# Reshaping a nanobody against a DUF370 protein

A helical glutamate, a charged residue among leucines and a valine, marked the site on this target, a DUF370 domain-containing protein from Bacillota. All structures and binding outcomes here were computed, and none was measured.

Target sequence: MMYLPIGGDMAVRTKAIVGIFDLDNTTTSRHTRQFLQLAEQEGQVVSAAEDLPKAFLLTSEYGLPRVYLTQFNAATLEKRLHISER

Starting nanobody: QLQLVESGGGLVQAGGSMRLSCAASGTRFLHQMGWHRQAPGKQRELVARINFLGPQHDDSVKGRFTISRDNTKNTVYLQMNSLKVEDTAVYYCAASKSLFSDDADDFGYWGQGTQVTVSS

Structure prediction before any mutation:
């Protein structure tokens, strides 16, 4: 089973990834802001960032959502994901 | 650990200008940052903050003070123009406790403060 490394000695199961999104002050929509705020309030946010976070991954396993913060941008992670899925 | 270090304070004549800087060190995501001030014998009050909604300023300083942030650095600034004697206070840089909160009551990391003195 494939895992995607996301920093901080963490990896997420590729099949559990719902989406990968850049975390950018100038492009963050109202819906994304409200989603992140709610996820934090409900204890769903996990940080794998060893530096300033640039992106977040939304995962779902057995109906359990998680938001992972990562120092890698979304394009980098998507490239890694496509390489690892053969 | 997060550390916030203010600079730029000092003595200025009324009507003058001054720019405060706050450098943040550490690896924590810094969504909401702001400036508070405390004059002798008064409660600390929020002056300005910057978050997902952009810059926001207290009415007493609107049009005179401008908060800004360098997106490539963990640095926030407070440009203070048309200074008045009543602006005399210790100014504190602050960051929110929560990663994503826009709540003005959520500040929990504080610098040591920098003195701003406006003489008449």
């Amino acid at each position: 089973m494939m895992y995607l490394p996301i920093g901080g000695d963490m990896a997420v199961r590729t099949k559990a990834i719902v989406g990968i999104f850049d975390l950018d002050n100038t492009t963050t929509s109202r819906h994304t802001r409200q989603f992140l705020q709610l996820a934090e309030q409900e204890g769903q946010v996990v940080s794998a960032a060893e530096d300033l976070p640039k992106a977040f991954l939304l995962t779902s396993e057995y109906g359990l959502p998680r938001v992972y913060l990562t120092q890698f941008n979304a394009a980098t992670l998507e490239k890694r994901l496509h390489i690892s899925e053969r | 650990q997060l550390q916030l270090v203010e600079s730029g304070g000092g003595l200025v004549q009324a009507g003058g200008s001054m720019r405060l800087s706050c450098a943040a060190s550490g690896t924590r995501f810094l969504h909401q940052m702001g400036w508070h001030r405390q004059a002798p014998g008064k409660q600390r009050e929020l002056v300005a903050r910057i978050n997902f909604l952009g810059p926001q300023h207290d009415d007493s300083v609107k049009g005179r003070f401008t908060i800004s942030r360098d997106n490539t650095k963990n640095t926030v600034y407070l440009q203070m123009n048309s200074l008045k004697v009543e602006d005399t206070a210790v100014y504190y840089c602050a960051a929110s406790k929560s990663l994503f909160s826009d709540d003005a009551d959520d500040f929990g990391y504080w610098g040591q403060g920098t003195q701003v003195t406006v003489s008449s």

Numbering ran sequentially along each chain, with no antibody scheme. That glutamate, target E40, initially hydrogen-bonded to the binder's CDR3 backbone at L99 and F100. Each candidate made swaps in the baseline, the best binder so far, and they were kept only if it became the new baseline.

## F29->Y/F52->Q/S101->N

Binder F29 rested on target L23 and P53, F52 lay against target R33, and S101 grazed target Q37 and E40. Predicted binding placed this candidate below the baseline. No reliable pose emerged, though making two packing residues more polar may have been costly.

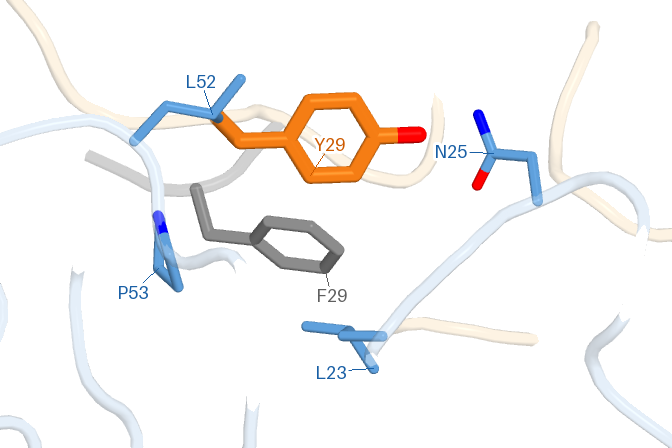
F29->Y overlaid on the earlier pose, with the old side chain gray, the new one orange and target L23, N25, L52 and P53 blue. These views use one predicted model apiece and draw its polar contacts as dashes; the discussion ignores those that don't recur across predictions.

## H57->Y/S98->T/L99->K

Binder H57 had no steady contact, S98 brushed target E40, and L99 packed against it. These swaps greatly weakened predicted binding. The pose was uncertain, leaving the cause open, but a lysine near a glutamate was evidently no guarantee of a gain.

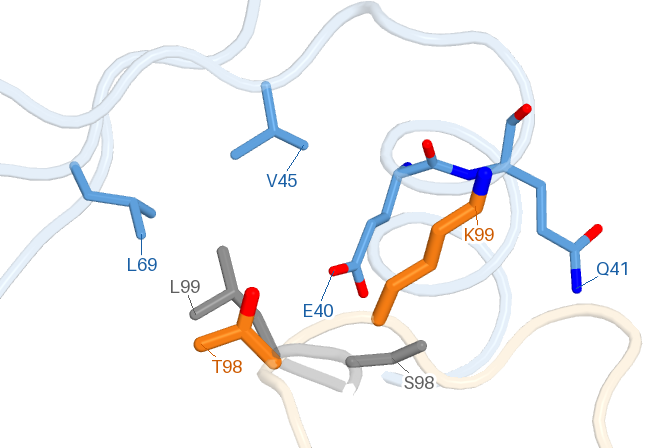
L99->K/S98->T overlaid on the earlier pose, near target E40, Q41, V45 and L69.

## L30->I/L99->Y

The binder was changed at L30, which lacked a steady partner, and at L99, beside target E40. What followed was a predicted loss of binding. Without a dependable pose, neither swap could be singled out.

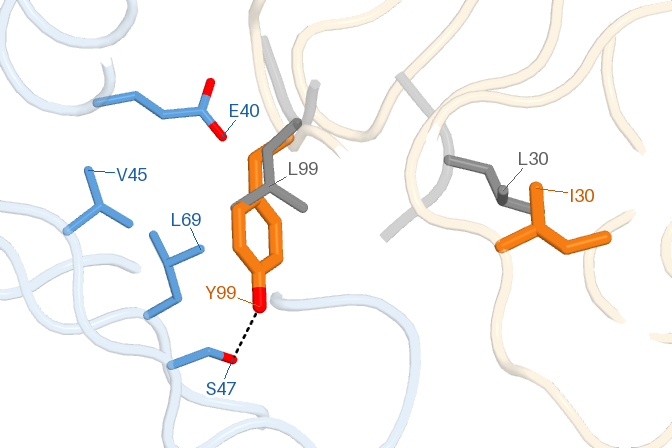
L99->Y/L30->I with target E40, V45, S47 and L69.

## L53->F/S98->L/L99->Y

Binder L53 only skimmed target R33, while S98 brushed target E40 and L99 held it. The prediction put this candidate above the baseline, which it replaced.

In a shifted pose, F53 packed against target R33 and L98 against target E40. Y99 kept the backbone bond and reached target S47, P53 and L69, hydrogen-bonding to the serine. Binder F52 moved to target L23 and L52, and S101 gained a backbone bond to target E40, while binder D102 lost its bond to target Q37. Tyrosine's ring and hydroxyl plausibly suited this mixed surface, but the same swap had just lost alongside L30->I, so its companions apparently mattered.

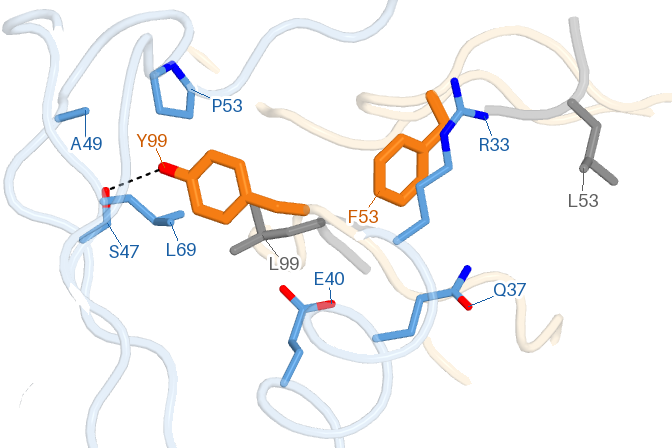
L99->Y/L53->F with target R33, E40, S47, P53 and L69.

## Q56->A/G108->V

Neither binder Q56 in CDR2 nor G108 in CDR3 touched the target steadily. The swaps improved predicted binding and joined the baseline. The new residues made no steady contact either, so contacts did not explain the gain.

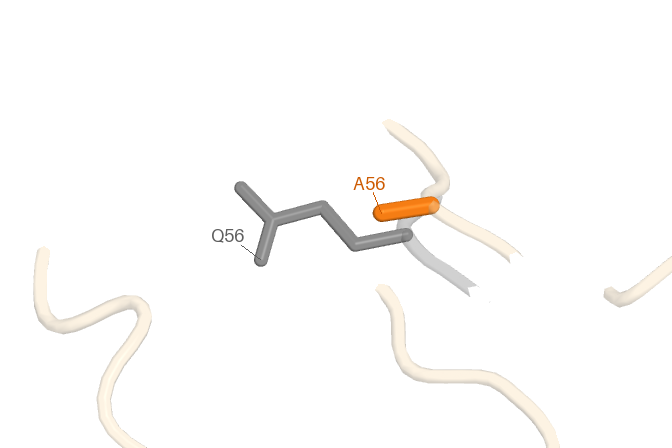
Q56->A, with no target residue near enough to draw.

## F29->M/S101->A

The binder was changed at F29, by then without a steady contact, and at S101, whose backbone bonded to target E40. Predicted binding suffered. M29 only grazed target E50 and D51, and A101 retained the bond, leaving no clear cause.

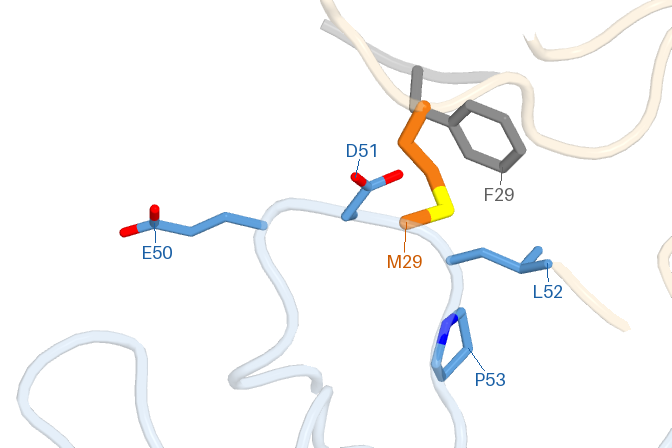
F29->M with target E50, D51, L52 and P53.

## R28->Y/F52->W/L98->I

Binder R28 brushed target E50, and L98 leaned on target E40. F52 lay against target L23 and N25, with a backbone bond to the latter. Modelled binding fell far below the baseline. No trustworthy pose remained, so crowding by the larger tryptophan was only one possibility.

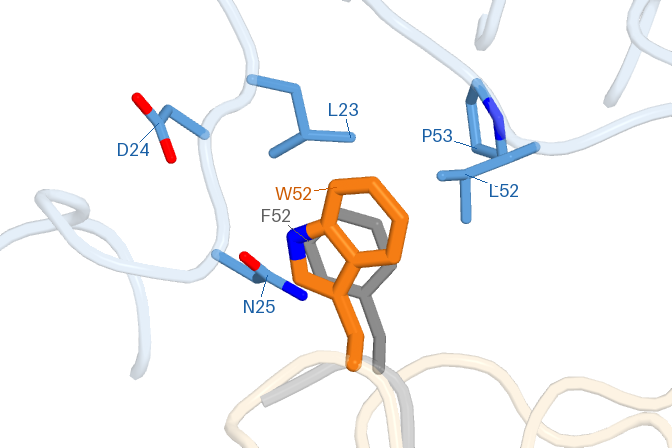
F52->W with target L23, D24, N25, L52 and P53.

## H31->K/K97->D

Binder H31 in CDR1 and K97 in CDR3 both lacked steady target contacts. The pair strengthened predicted binding and was carried forward. Neither new residue engaged the target steadily, but binder F29 now met target E50 and D51, and F100 reached target L23. The altered charges may have repositioned the loops.

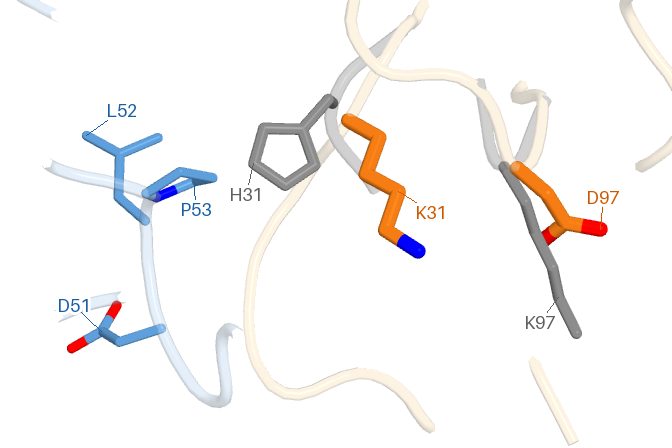
H31->K/K97->D with target D51, L52 and P53.

## M33->A/F52->L/A104->P

The binder was changed at M33 and A104, neither in steady contact, and at F52, which touched target L23, N25 and L52. The result was better predicted binding and a new baseline.

Binder L52 gave up target N25 and nestled against target L23, L52 and P53. Binder F29 gained target L52 and P53, and R28 bonded to the backbone of target E50. Leucine may have fitted this nonpolar patch better, and proline may have stiffened CDR3, but no swap was tested alone.

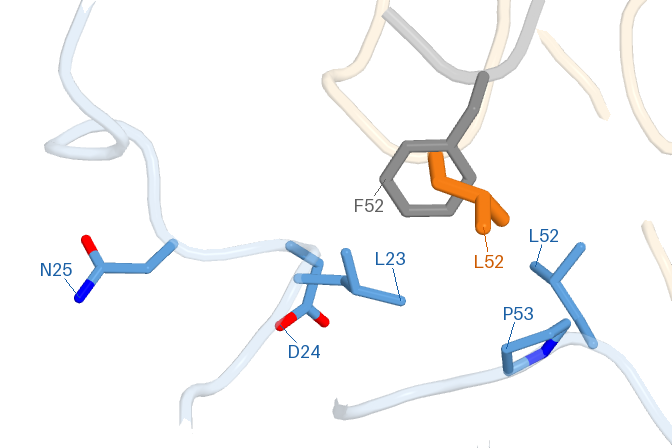
F52->L with target L23, D24, N25, L52 and P53.

## R28->N/S101->R

Binder R28 bonded to the backbone of target E50 and formed a salt bridge with target D51, while S101 held target E40 through its backbone. The prediction ranked this candidate below the baseline. Both hydrogen bonds survived, but neutral asparagine could not keep the salt bridge, a likely part of the loss.

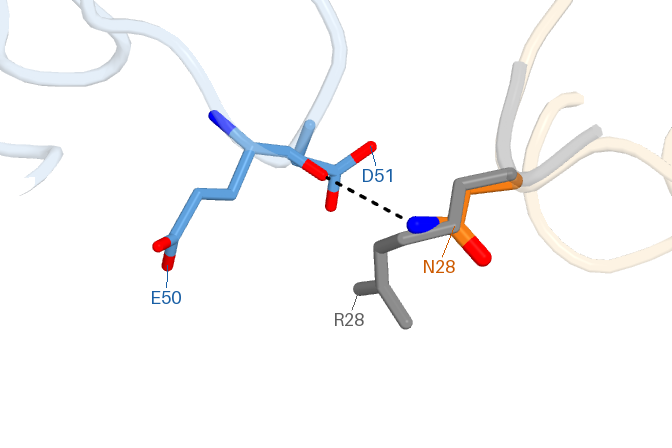
R28->N with target E50 and D51.

## L52->R/Y99->L

Binder L52 covered target L23, L52 and P53, while the Y99 side chain engaged target S47, P53 and L69. These swaps sharply weakened predicted binding.

The pose shifted, with R52 touching target V45 and forming a salt bridge to target E40, and L99 lying on target Q37 and E40. Binder R28 and F29 both lost contacts. The new charge pair apparently could not repay the lost packing and hydrogen bonds.

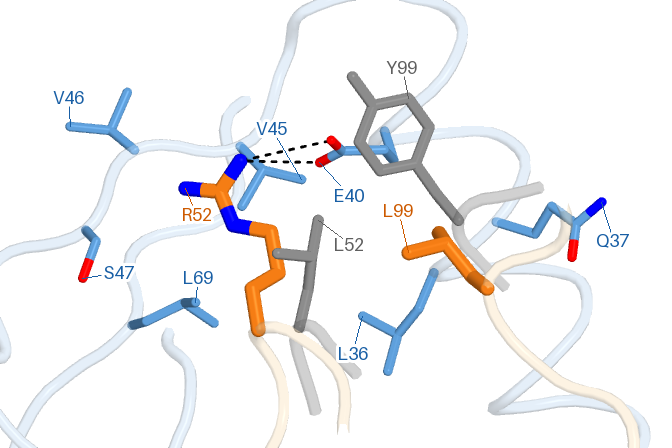
L52->R/Y99->L, with the old binder overlaid on the new pose, near target Q37, E40, V45, S47 and L69.

## Y99->F/F100->L/S101->N

The binder was changed at three neighbours whose backbones bonded to target E40. Y99 also bonded to target S47, and F100 spanned target L36, Q37, E40, V45 and L69. A drop in predicted binding followed.

F99 kept its packing but had no hydroxyl for target S47, and L100 fell short of target V45 and L69. N101 added hydrogen bonds to target Q37, E40 and Q41, which seemingly did not compensate.

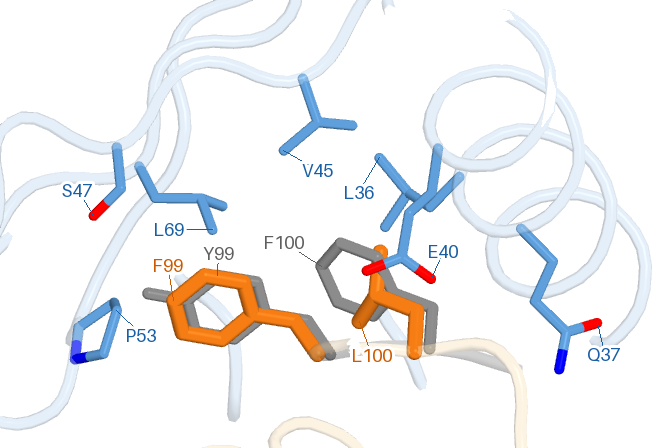
F100->L/Y99->F with target L36, Q37, E40, V45, S47 and L69.

## L52->I/F100->V

Binder L52 sat on the nonpolar loop patch, and F100 bridged the target's helix and strands. Computed binding placed this candidate far below the baseline. I52 lost target L52, while V100 packed only on target L36 and Q37 and lost its backbone bond to the latter. Valine was probably too short, and isoleucine's different branching may have added to the cost.

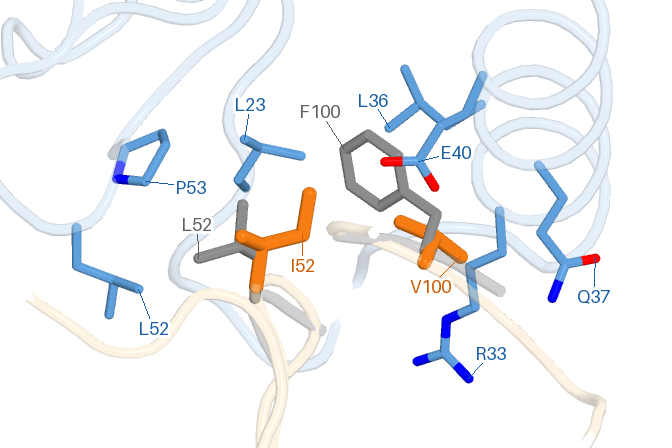
F100->V/L52->I with target L23, L36, Q37, E40, L52 and P53.

## Y99->R/F100->T

The binder's Y99 and F100 rings together covered a surface including target L36, V45, P53 and L69. Replacing both greatly reduced predicted binding. R99 packed only on target L69 and T100 only on target Q37. The backbone bonds persisted and threonine added a bond to target E40, suggesting that polar contacts could not substitute for aromatic coverage.

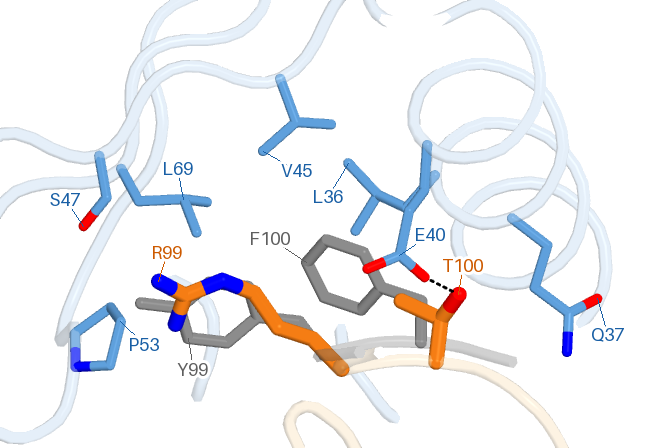
F100->T/Y99->R with target L36, Q37, E40, V45, P53 and L69.

## L98->H/Y99->L

The binder was changed at L98, against target E40, and at Y99, which reached target S47, P53 and L69. What followed was a large predicted impairment. H98 still touched target E40, but L99 lost target S47 and P53. Leucine likely lacked the reach and the hydroxyl, although histidine may have contributed.

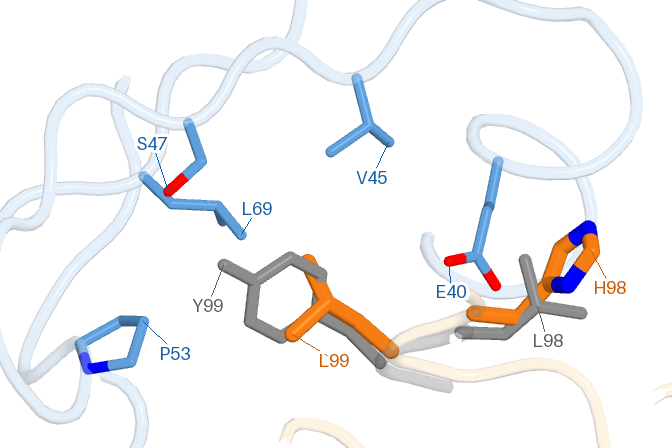
Y99->L/L98->H with target E40, V45, S47, P53 and L69.

## L98->H/F100->I

Binder L98 rested on target E40, and F100 stretched from the helix to target V45 and L69. The prediction left this candidate far below the baseline. H98 kept its contact, but I100 packed only on target L36 and Q37 and lost the backbone bond to Q37. The resemblance to valine implicated the missing ring, though histidine's share remained unknown.

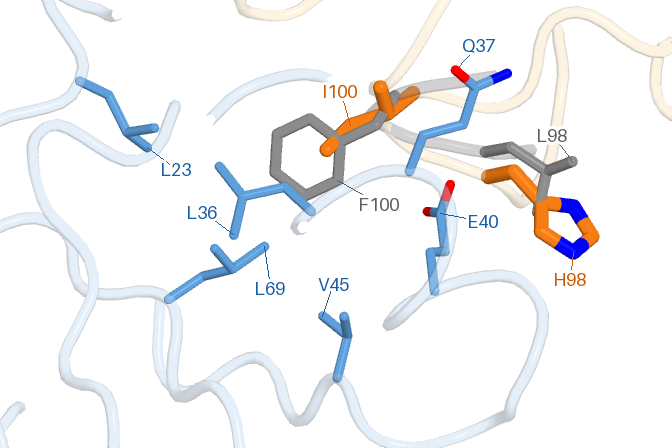
F100->I/L98->H with target L36, Q37, E40, V45 and L69.

## The resulting binder

The best design combined H31->K/M33->A/F52->L/L53->F/Q56->A/K97->D/S98->L/L99->Y/A104->P/G108->V. It was predicted to bind far better than the start, with a confidently modelled interface.

Final sequence: QLQLVESGGGLVQAGGSMRLSCAASGTRFLKQAGWHRQAPGKQRELVARINLFGPAHDDSVKGRFTISRDNTKNTVYLQMNSLKVEDTAVYYCAASDLYFSDDPDDFVYWGQGTQVTVSS

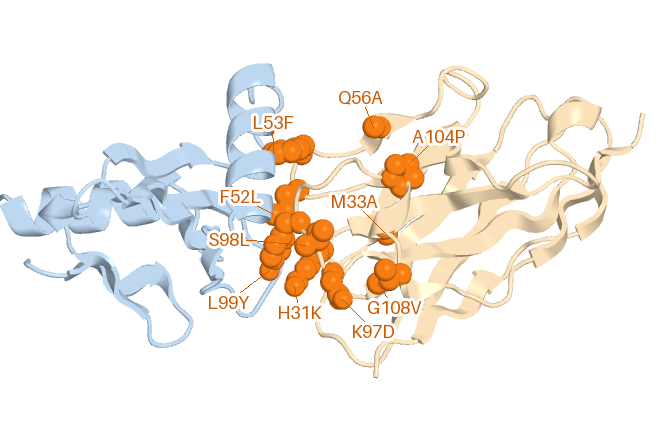
The whole final complex, with the target pale blue, the binder pale orange and side chains that differ from the start as orange spheres.

## What this target wanted

The predictions favored a CDR3 that held target E40 through the backbone of binder positions 99 to 101 and spread two rings beside it. Tyrosine at 99 bonded to target S47 and covered target P53 and L69, while phenylalanine at 100 reached from the helix to the strands.

Around this core, they favored leucine at binder 98 against target E40, leucine at binder 52 and phenylalanine at 29 on the target's loops, phenylalanine at 53 against target T28, R33 and L36, and arginine at 28 paired with target D51. Because swaps always came in groups, these preferences were inferences.

The changes to avoid, by these predictions, were aliphatic or polar replacements for the two CDR3 rings, a charge on the nonpolar loop patch, and new hydrogen bonds or salt bridges gained at the expense of packing.